Client: What is the target, and where does the binder sit?

Consultant: It is glycine cleavage system protein H from a Candidatus Bathyarchaeota archaeon, possibly just one domain of it. The site is a patch of strands and adjoining loops, mixing charged and hydrophobic side chains.

Client: The target sequence is: MVKIDEYDFPDDLYYTSDHLWIRVEDDKFRVGLDDFGAKAAGKILIVRFKPANSKIEAKKPFGTVESAKWVSGLTLPFTCTIIEVNEALKKKPSLINEDPYNQGWMIVVKPEDINAALKTLYHGESLASWAREDIKKRLKK

The starting design, a 66-residue helical minibinder, is: GSMEDLIKMMKEFRKALDGKDREEFIRQYKELKAQGLSEQDIYFELLHRFQDKFNEFYPEYRKRNQ

Co-folded model of the target and the binder:
């Protein structure tokens, strides 16, 4: 577990620069909003995702997350296909805030090239240094 | 449903933009439509491209509509 201020970053996960966590599950990735992203957004009121079987090009939006104070488009830095969306979030989007790393998962995707996709993500030695500097930057702005 | 709500919200956002930004929004909408994107995909893309300005608009929109 990497812990920076009040934010937890399970160190067995990979992370995008936009605070999405990624758990590798064989040839698929489970994707959610990390602890910092969930806390920074505030209570999540609405989520919208493209449906299962959608092809998502790198850096193109696959959905949105909405709170009372802002909306964020959701992107991944790699090309993939959505395999599954978490339908529980239609009824209780606040699961993202309450349990970001388990019940709050958003989508399962199959990356076009797993090894290339993993190279776009923070993990291991790069996780703590990236997260510390990124959070510092985001909170001071 | 909720996609219709997103489209309604994005149309209100377009109306709230000033002239230059509104013209650019409309120009990009037309380009994405010419590429064959669905309305859903167009508005996901436009929200992403205009996210900073959208978030200047969004808090007041949310108060007024919820």
């Amino acid at each position: 577990m990497v812990k920076i201020d009040e934010y937890d970053f399970p160190d067995d996960l990979y992370y995008t620069s936009d605070h999405l966590w990624i758990r590798v599950e064989d040839d698929k990735f489970r994707v959610g909003l990390d602890d910092f992203g969930a806390k920074a957004a505030g209570k999540i009121l609405i989520v919208r995702f493209k449906p299962a079987n959608s092809k998502i090009e790198a850096k193109k939006p696959f959905g949105t997350v909405e709170s009372a104070k802002w909306v964020s488009g959701l992107t991944l830095p790699f090309t993939c296909t959505i395999i599954e969306v978490n339908e529980a979030l239609k009824k209780k989007p606040s699961l993202i805030n309450e349990d970001p790393y388990n019940q709050g998962w958003m989508i399962v995707v199959k990356p076009e090239d797993i090894n290339a996709a993993l190279k776009t993500l923070y993990h291991g030695e790069s996780l703590a240094s990236w997260a510390r500097e990124d959070i510092k930057k985001r909170l001071k702005k | 449903g909720s996609m219709e709500d997103l489209i309604k919200m994005m149309k209100e956002f377009r109306k709230a933009l000033d002239g230059k930004d509104r013209e650019e929004f409309i120009r990009q909408y037309k380009e994405l439509k010419a590429q064959g994107l669905s309305e859903q995909d167009i508005y996901f893309e436009l929200l992403h491209r205009f996210q900073d300005k959208f978030n200047e608009f969004y808090p007041e929109y949310r108060k007024r509509n919820q």

How do they meet?

Consultant: Binder helix 3 runs along the site, from target Lys50 and Pro61 to the stretch between Glu66 and Gly73, while helix 1 touches target Arg48. All the structures and effects we discuss come from computation, not experiment. Each mutant is compared with the working design, the best one so far.

Client: Will p.Asn55Leu let the binder engage the target more strongly?

Consultant: No, much less strongly, by prediction. Binder Asn55, in helix 3, rests against target Trp70 and hydrogen-bonds to the backbone of Val71. Leucine is similar in size, but its side chain cannot make that bond, which may be why no reliable binding arrangement emerges.

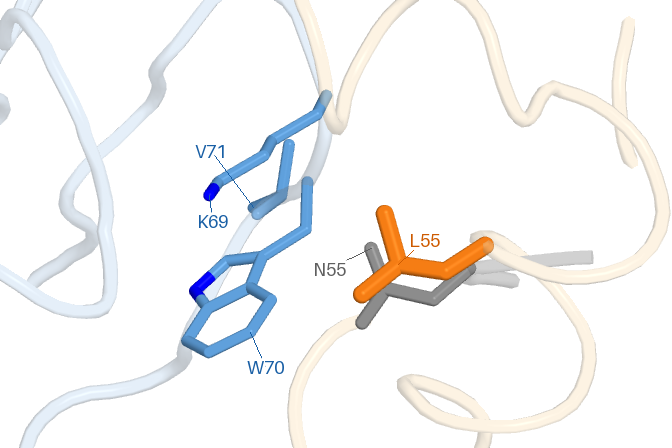
Binder p.Asn55Leu, overlaid on the earlier pose, near target Lys69, Trp70 and Val71, with the old side chain gray, the new one orange and target residues blue. Each close-up shows one of several predicted models, with close polar atoms joined by dashes; some don't hold up in repeat predictions, and the text doesn't count them.

Client: Does p.Ser2Tyr/p.Phe44Tyr bring about stronger binding than the working design has?

Consultant: No, predicted binding weakens. In helix 1, Tyr2 keeps serine's backbone hydrogen bond to target Arg48 and adds contacts with that region and Lys90. In helix 3, Tyr44 lies against target Arg48, Lys50, Pro61, Gly63 and Thr64, just as phenylalanine does. Its hydroxyl may be awkward to bury there, but either mutation could be responsible.

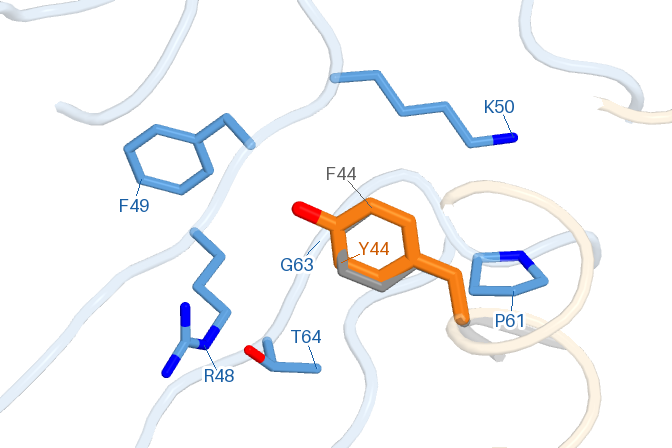
Binder p.Phe44Tyr among target Arg48, Phe49, Lys50, Pro61, Gly63 and Thr64.

Client: Does the p.Ser2His/p.His48Gln mutant hold on to the target more tightly?

Consultant: Seemingly not; its modelled grip loosens. His2 keeps the backbone bond and leans on target Ile46 and Arg48. Binder His48, in helix 3, spans target Pro61 and Thr75, whereas glutamine reaches only Pro61. Binder Gln51 and Arg62 also lose some packing. The flat ring may fit better, although its effect is not isolated.

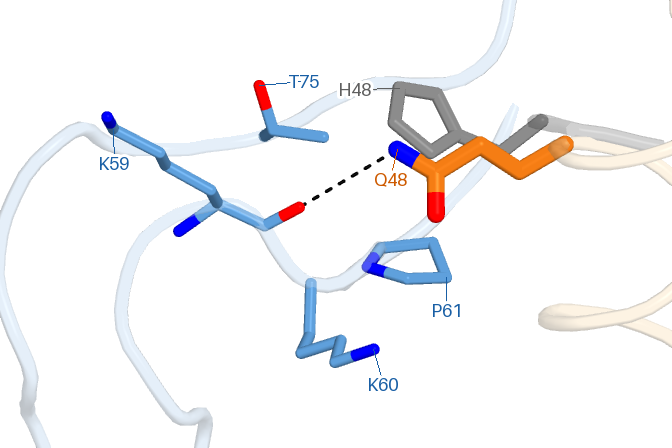
Binder p.His48Gln beside target Lys59, Lys60, Pro61 and Thr75.

Client: Is binding lower or higher after p.Ser2Glu/p.Glu45Gln?

Consultant: Neither; it is computed to be essentially the same. Glu2 retains the backbone bond and rests against target Arg48 without forming a salt bridge. In helix 3, Gln45 trades glutamate's salt bridge with target Lys60 for contact with Pro61, and binder Phe44 gains contact with target Phe49 and Phe62. That bridge looks dispensable, unless the other changes compensate.

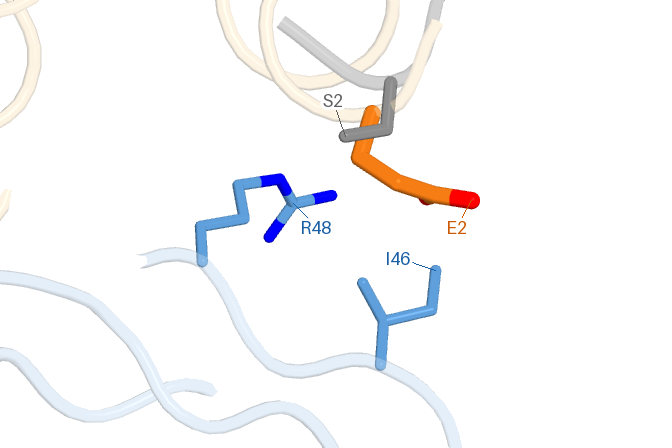
Binder p.Ser2Glu next to target Ile46 and Arg48.

Client: Is p.Gln35Glu likely to strengthen binding?

Consultant: No, it is predicted to be neutral. Binder position 35 is in helix 2, and neither residue makes lasting contact with the target, so the new charge has no evident partner. The starting sequence remains the working design.

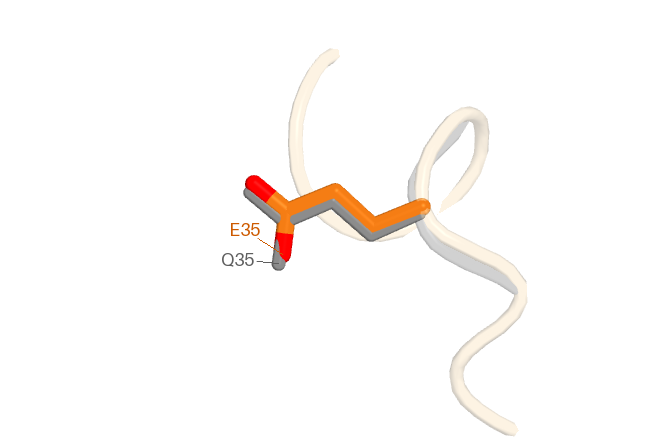
Binder p.Gln35Glu, with no target residue near enough to draw.

Client: Will p.Glu45Trp make the binder engage more strongly?

Consultant: No, the prediction is that it engages less strongly. Tryptophan lies against target Lys60 and Pro61 in place of the salt bridge, and binder Gln51 loses its packing against target Ser72. Since the Gln45 mutant also lacks the bridge and holds up, a bulky, largely nonpolar ring may simply suit this charged spot poorly.

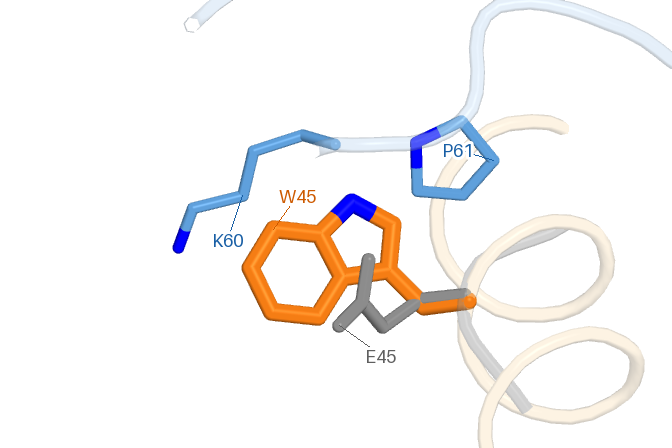
Binder p.Glu45Trp against target Lys60 and Pro61.

Client: Does p.Pro59Leu give stronger binding?

Consultant: No; computed binding matches the working design. Binder Pro59, late in helix 3, only grazes target Ala68 and Lys69. Leucine settles against Lys69, but binder Arg62 loses contact with Ala68, so gain and loss may cancel.

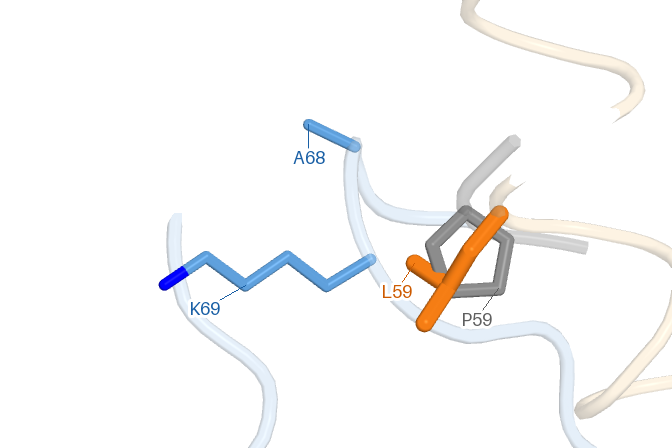
Binder p.Pro59Leu near target Ala68 and Lys69.

Client: Does the p.Asp5Lys mutant grip more tightly?

Consultant: Seemingly yes, in the model, and it becomes the working design. Both side chains at this helix 1 position merely brush target Arg48, and a positive charge near arginine is no obvious advantage. Elsewhere, binder Phe44 gains contact with target Phe62, and binder Gln51 gains a hydrogen bond to target Ser72. The benefit may be indirect, since the local contacts don't explain it.

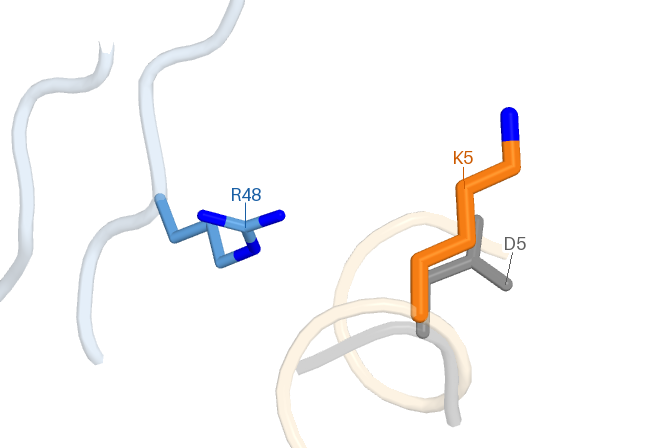
Binder p.Asp5Lys near target Arg48.

Client: Is binding lower or higher with p.Gln40Met/p.Gln51Glu added?

Consultant: Higher, according to the prediction, so both helix 3 mutations join Lys5 in the working design. Binder Gln40 hardly reaches the target, whereas methionine lies against target Lys50, whose long hydrocarbon stem suits a flexible, nonpolar neighbor. Glu51 preserves glutamine's hydrogen bonds to target Ser72 and the Gly73 backbone, and its charge could strengthen them. Their separate contributions are unknown.

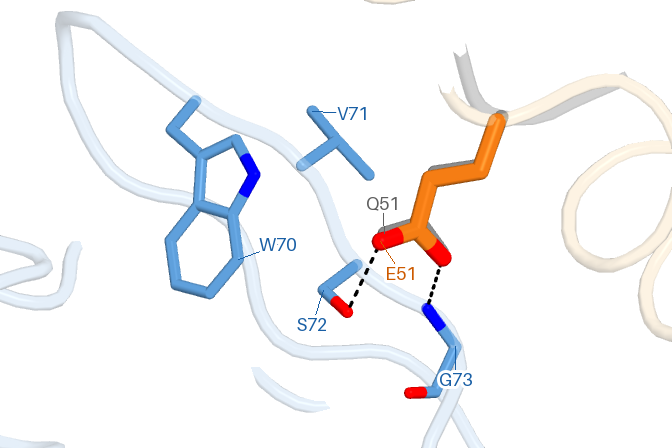
Binder p.Gln51Glu alongside target Trp70, Val71, Ser72 and Gly73.

Client: Is p.Glu45Leu/p.Phe54Leu likely to strengthen binding?

Consultant: No, it probably weakens it greatly, as no dependable complex is predicted. In the working design, Glu45 pairs with target Lys60, and Phe54, further along helix 3, rests on target Val71. The mutant puts a nonpolar group by the lysine and a smaller one by the valine. This pair alone cannot tell us which matters.

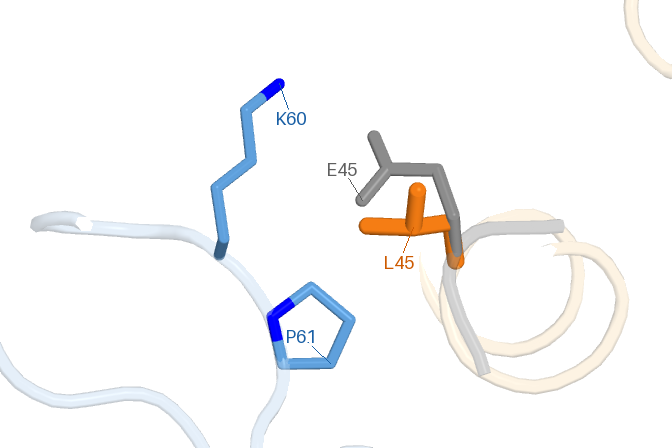
Binder p.Glu45Leu, overlaid on the earlier pose, near target Lys60 and Pro61.

Client: Will p.Leu47Val let the binder engage more strongly?

Consultant: No, less strongly in the model. Binder Leu47, in helix 3, sits against target Val71 and Ser72, while the shorter valine scarcely reaches Val71. Binder Tyr43 picks up target Arg48, Thr64 and Glu66, but Ser2, Leu6 and Met40 lose their contacts. Leucine's reach may help seat the whole binder.

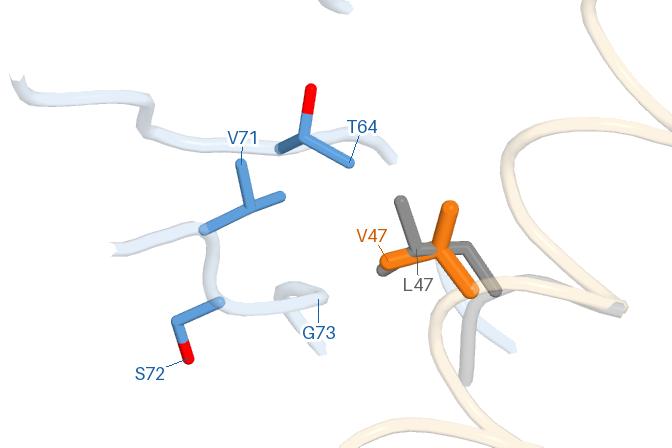
Binder p.Leu47Val facing target Thr64, Val71, Ser72 and Gly73.

Client: Does p.Lys5Arg/p.Tyr58Ser bring about stronger binding?

Consultant: No, computed binding weakens sharply. Binder Tyr58, in helix 3, lies against target Glu66, Lys69, Trp70 and Val71, and hydrogen-bonds to Glu66 and the Ser67 backbone. Serine keeps none of this. Binder Arg5 and Arg62 gain salt bridges to Glu66, though Arg5 also approaches the like charge of target Arg48. Losing the ring is the likelier cause, but it is not tested alone.

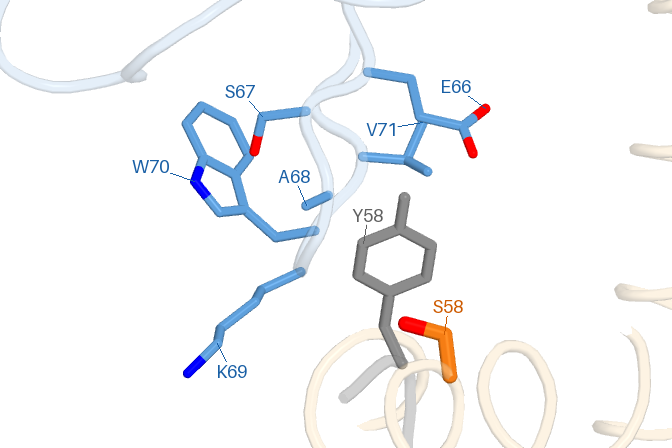
Binder p.Tyr58Ser beside the target stretch from Glu66 to Val71.

Client: Does the p.Asp52Gly/p.Phe54Leu mutant hold on more tightly?

Consultant: Seemingly yes, by prediction, and both mutations enter the working design. Binder position 52, in helix 3, has no persistent target contact before or after. Leu54 rests on target Val71 as phenylalanine does, and binder Ser2 gains another hydrogen bond to target Arg48. The contacts don't reveal which mutation helps. Leu54 is tolerated here, which points toward Leu45 as the trouble in the earlier pair.

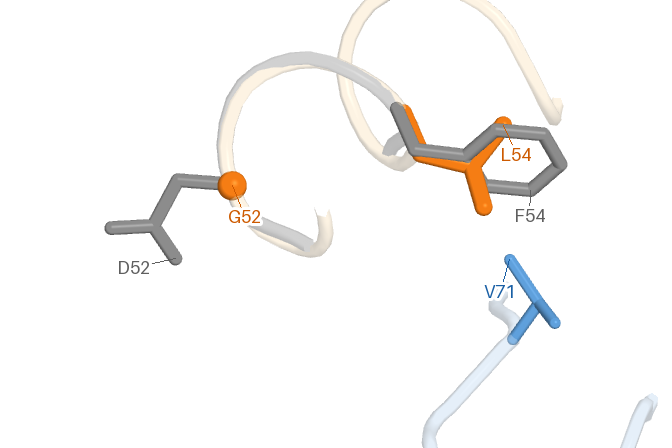
Binder p.Asp52Gly/p.Phe54Leu, with target Val71.

Client: Is binding lower or higher after p.Leu6Trp?

Consultant: It is predicted to be far lower. Binder Leu6, in helix 1, rests on target Arg48, and tryptophan extends to Thr64 as well. However, binder Phe44 loses target Phe62, and binder Leu47 loses target Val71. The large ring may act as a wedge, disturbing the fit of helix 3.

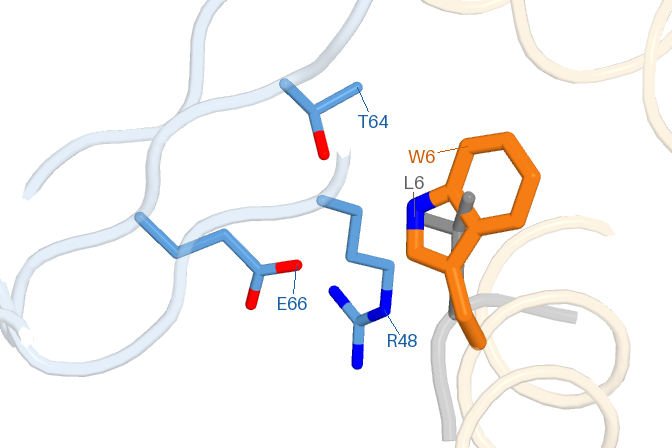
Binder p.Leu6Trp near target Arg48, Thr64 and Glu66.

Client: Is p.Leu47Ser likely to strengthen binding?

Consultant: No, a large loss is expected, and the model finds no convincing placement. In the current working design, Leu47 covers target Thr64, Val71 and Ser72. Serine is small and polar, so it presumably leaves that patch unfilled, a more severe version of the shortfall with valine.

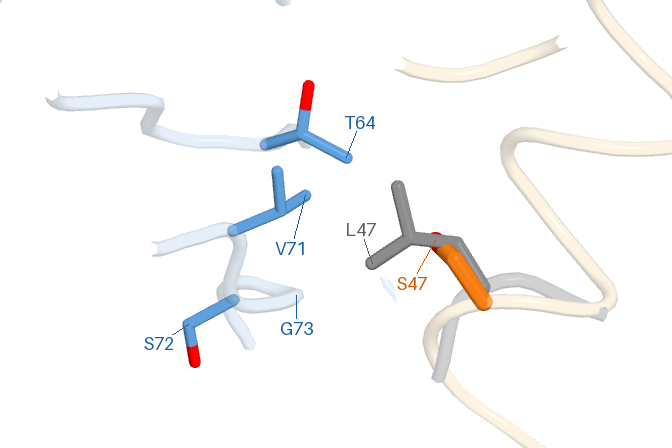
Binder p.Leu47Ser opposite target Thr64, Val71, Ser72 and Gly73.

Client: Will p.Ser2Trp/p.Lys5Tyr make the binder engage more strongly?

Consultant: No, the computed engagement is much weaker. Trp2 keeps the backbone bond to target Arg48 and leans against it, but loses serine's additional hydrogen bond. Tyr5, like lysine, only skims Arg48. Giving up that bond and Lys5 may both hurt, though these modest contact changes hardly account for so large a drop.

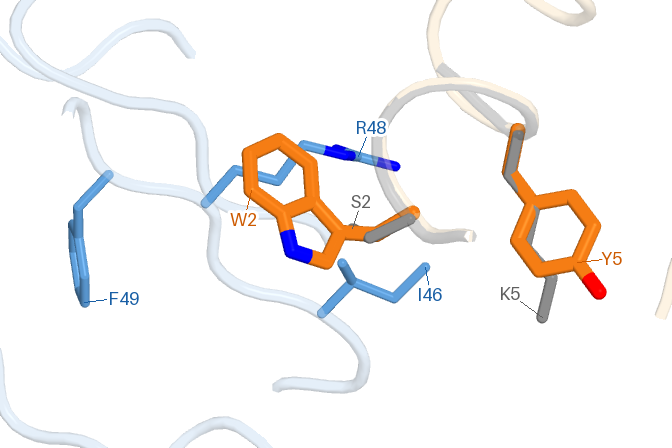
Binder p.Ser2Trp/p.Lys5Tyr near target Ile46, Arg48 and Phe49.

Client: Does p.Leu47Lys give stronger binding?

Consultant: No, predicted binding weakens drastically, with no trustworthy bound structure. Lysine has the length that valine and serine lack, but it would bring a charge into leucine's place against target Thr64, Val71 and Ser72. Together, these mutants suggest that the position needs both reach and nonpolar character.

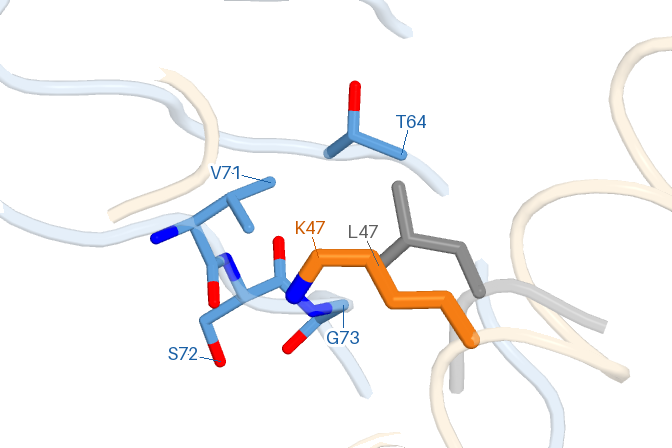
Binder p.Leu47Lys, overlaid on the earlier pose, near target Thr64, Val71, Ser72 and Gly73.

Client: Which design comes out best overall?

Consultant: The one carrying p.Asp5Lys/p.Gln40Met/p.Gln51Glu/p.Asp52Gly/p.Phe54Leu. It is predicted to bind far better than the start, with a confidently modelled interface.

Its sequence is: GSMEKLIKMMKEFRKALDGKDREEFIRQYKELKAQGLSEMDIYFELLHRFEGKLNEFYPEYRKRNQ

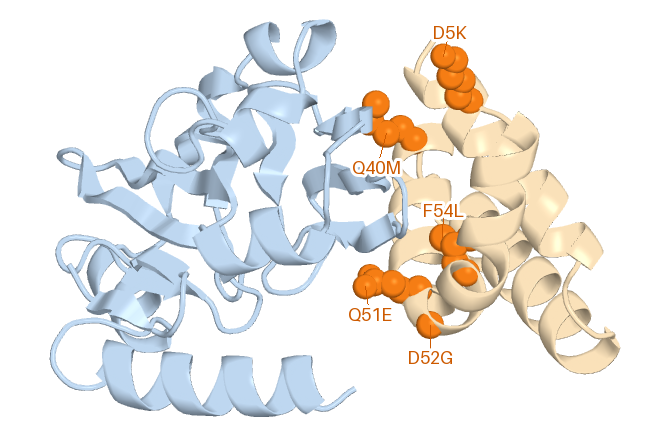
The whole final complex, with the target pale blue, the binder pale orange and side chains that differ from the start as orange spheres.

Client: So what does this target want from a binder?

Consultant: The predictions favor an interface carried by helix 3. The clearest preferences are hydrophobic Leu47 against target Thr64, Val71 and Ser72, and polar Asn55 bonding to the Val71 backbone. Paired mutations also support keeping the rings of Phe44 and His48 by target Pro61, and Tyr58 along the Glu66 to Val71 stretch.

Around these, the favored design has nonpolar Met40 and Leu54, plus Gly52 and hydrogen-bonding Glu51, each introduced as part of a pair. Binder Asp41, Glu45 and Arg62 complement the charges of target Lys50, Lys60 and Glu66, though glutamine seems acceptable at 45. In helix 1, the predictions favor compact Ser2 and Leu6 against target Arg48, with lysine at 5.

They argue against shortening or charging position 47, losing the hydrogen bond at 55, putting tryptophan at 6 or 45, and probably leucine at 45 or aromatic rings at 2. Extra contact at one position is no guarantee of better predicted binding, especially when helix 3 loses contacts elsewhere.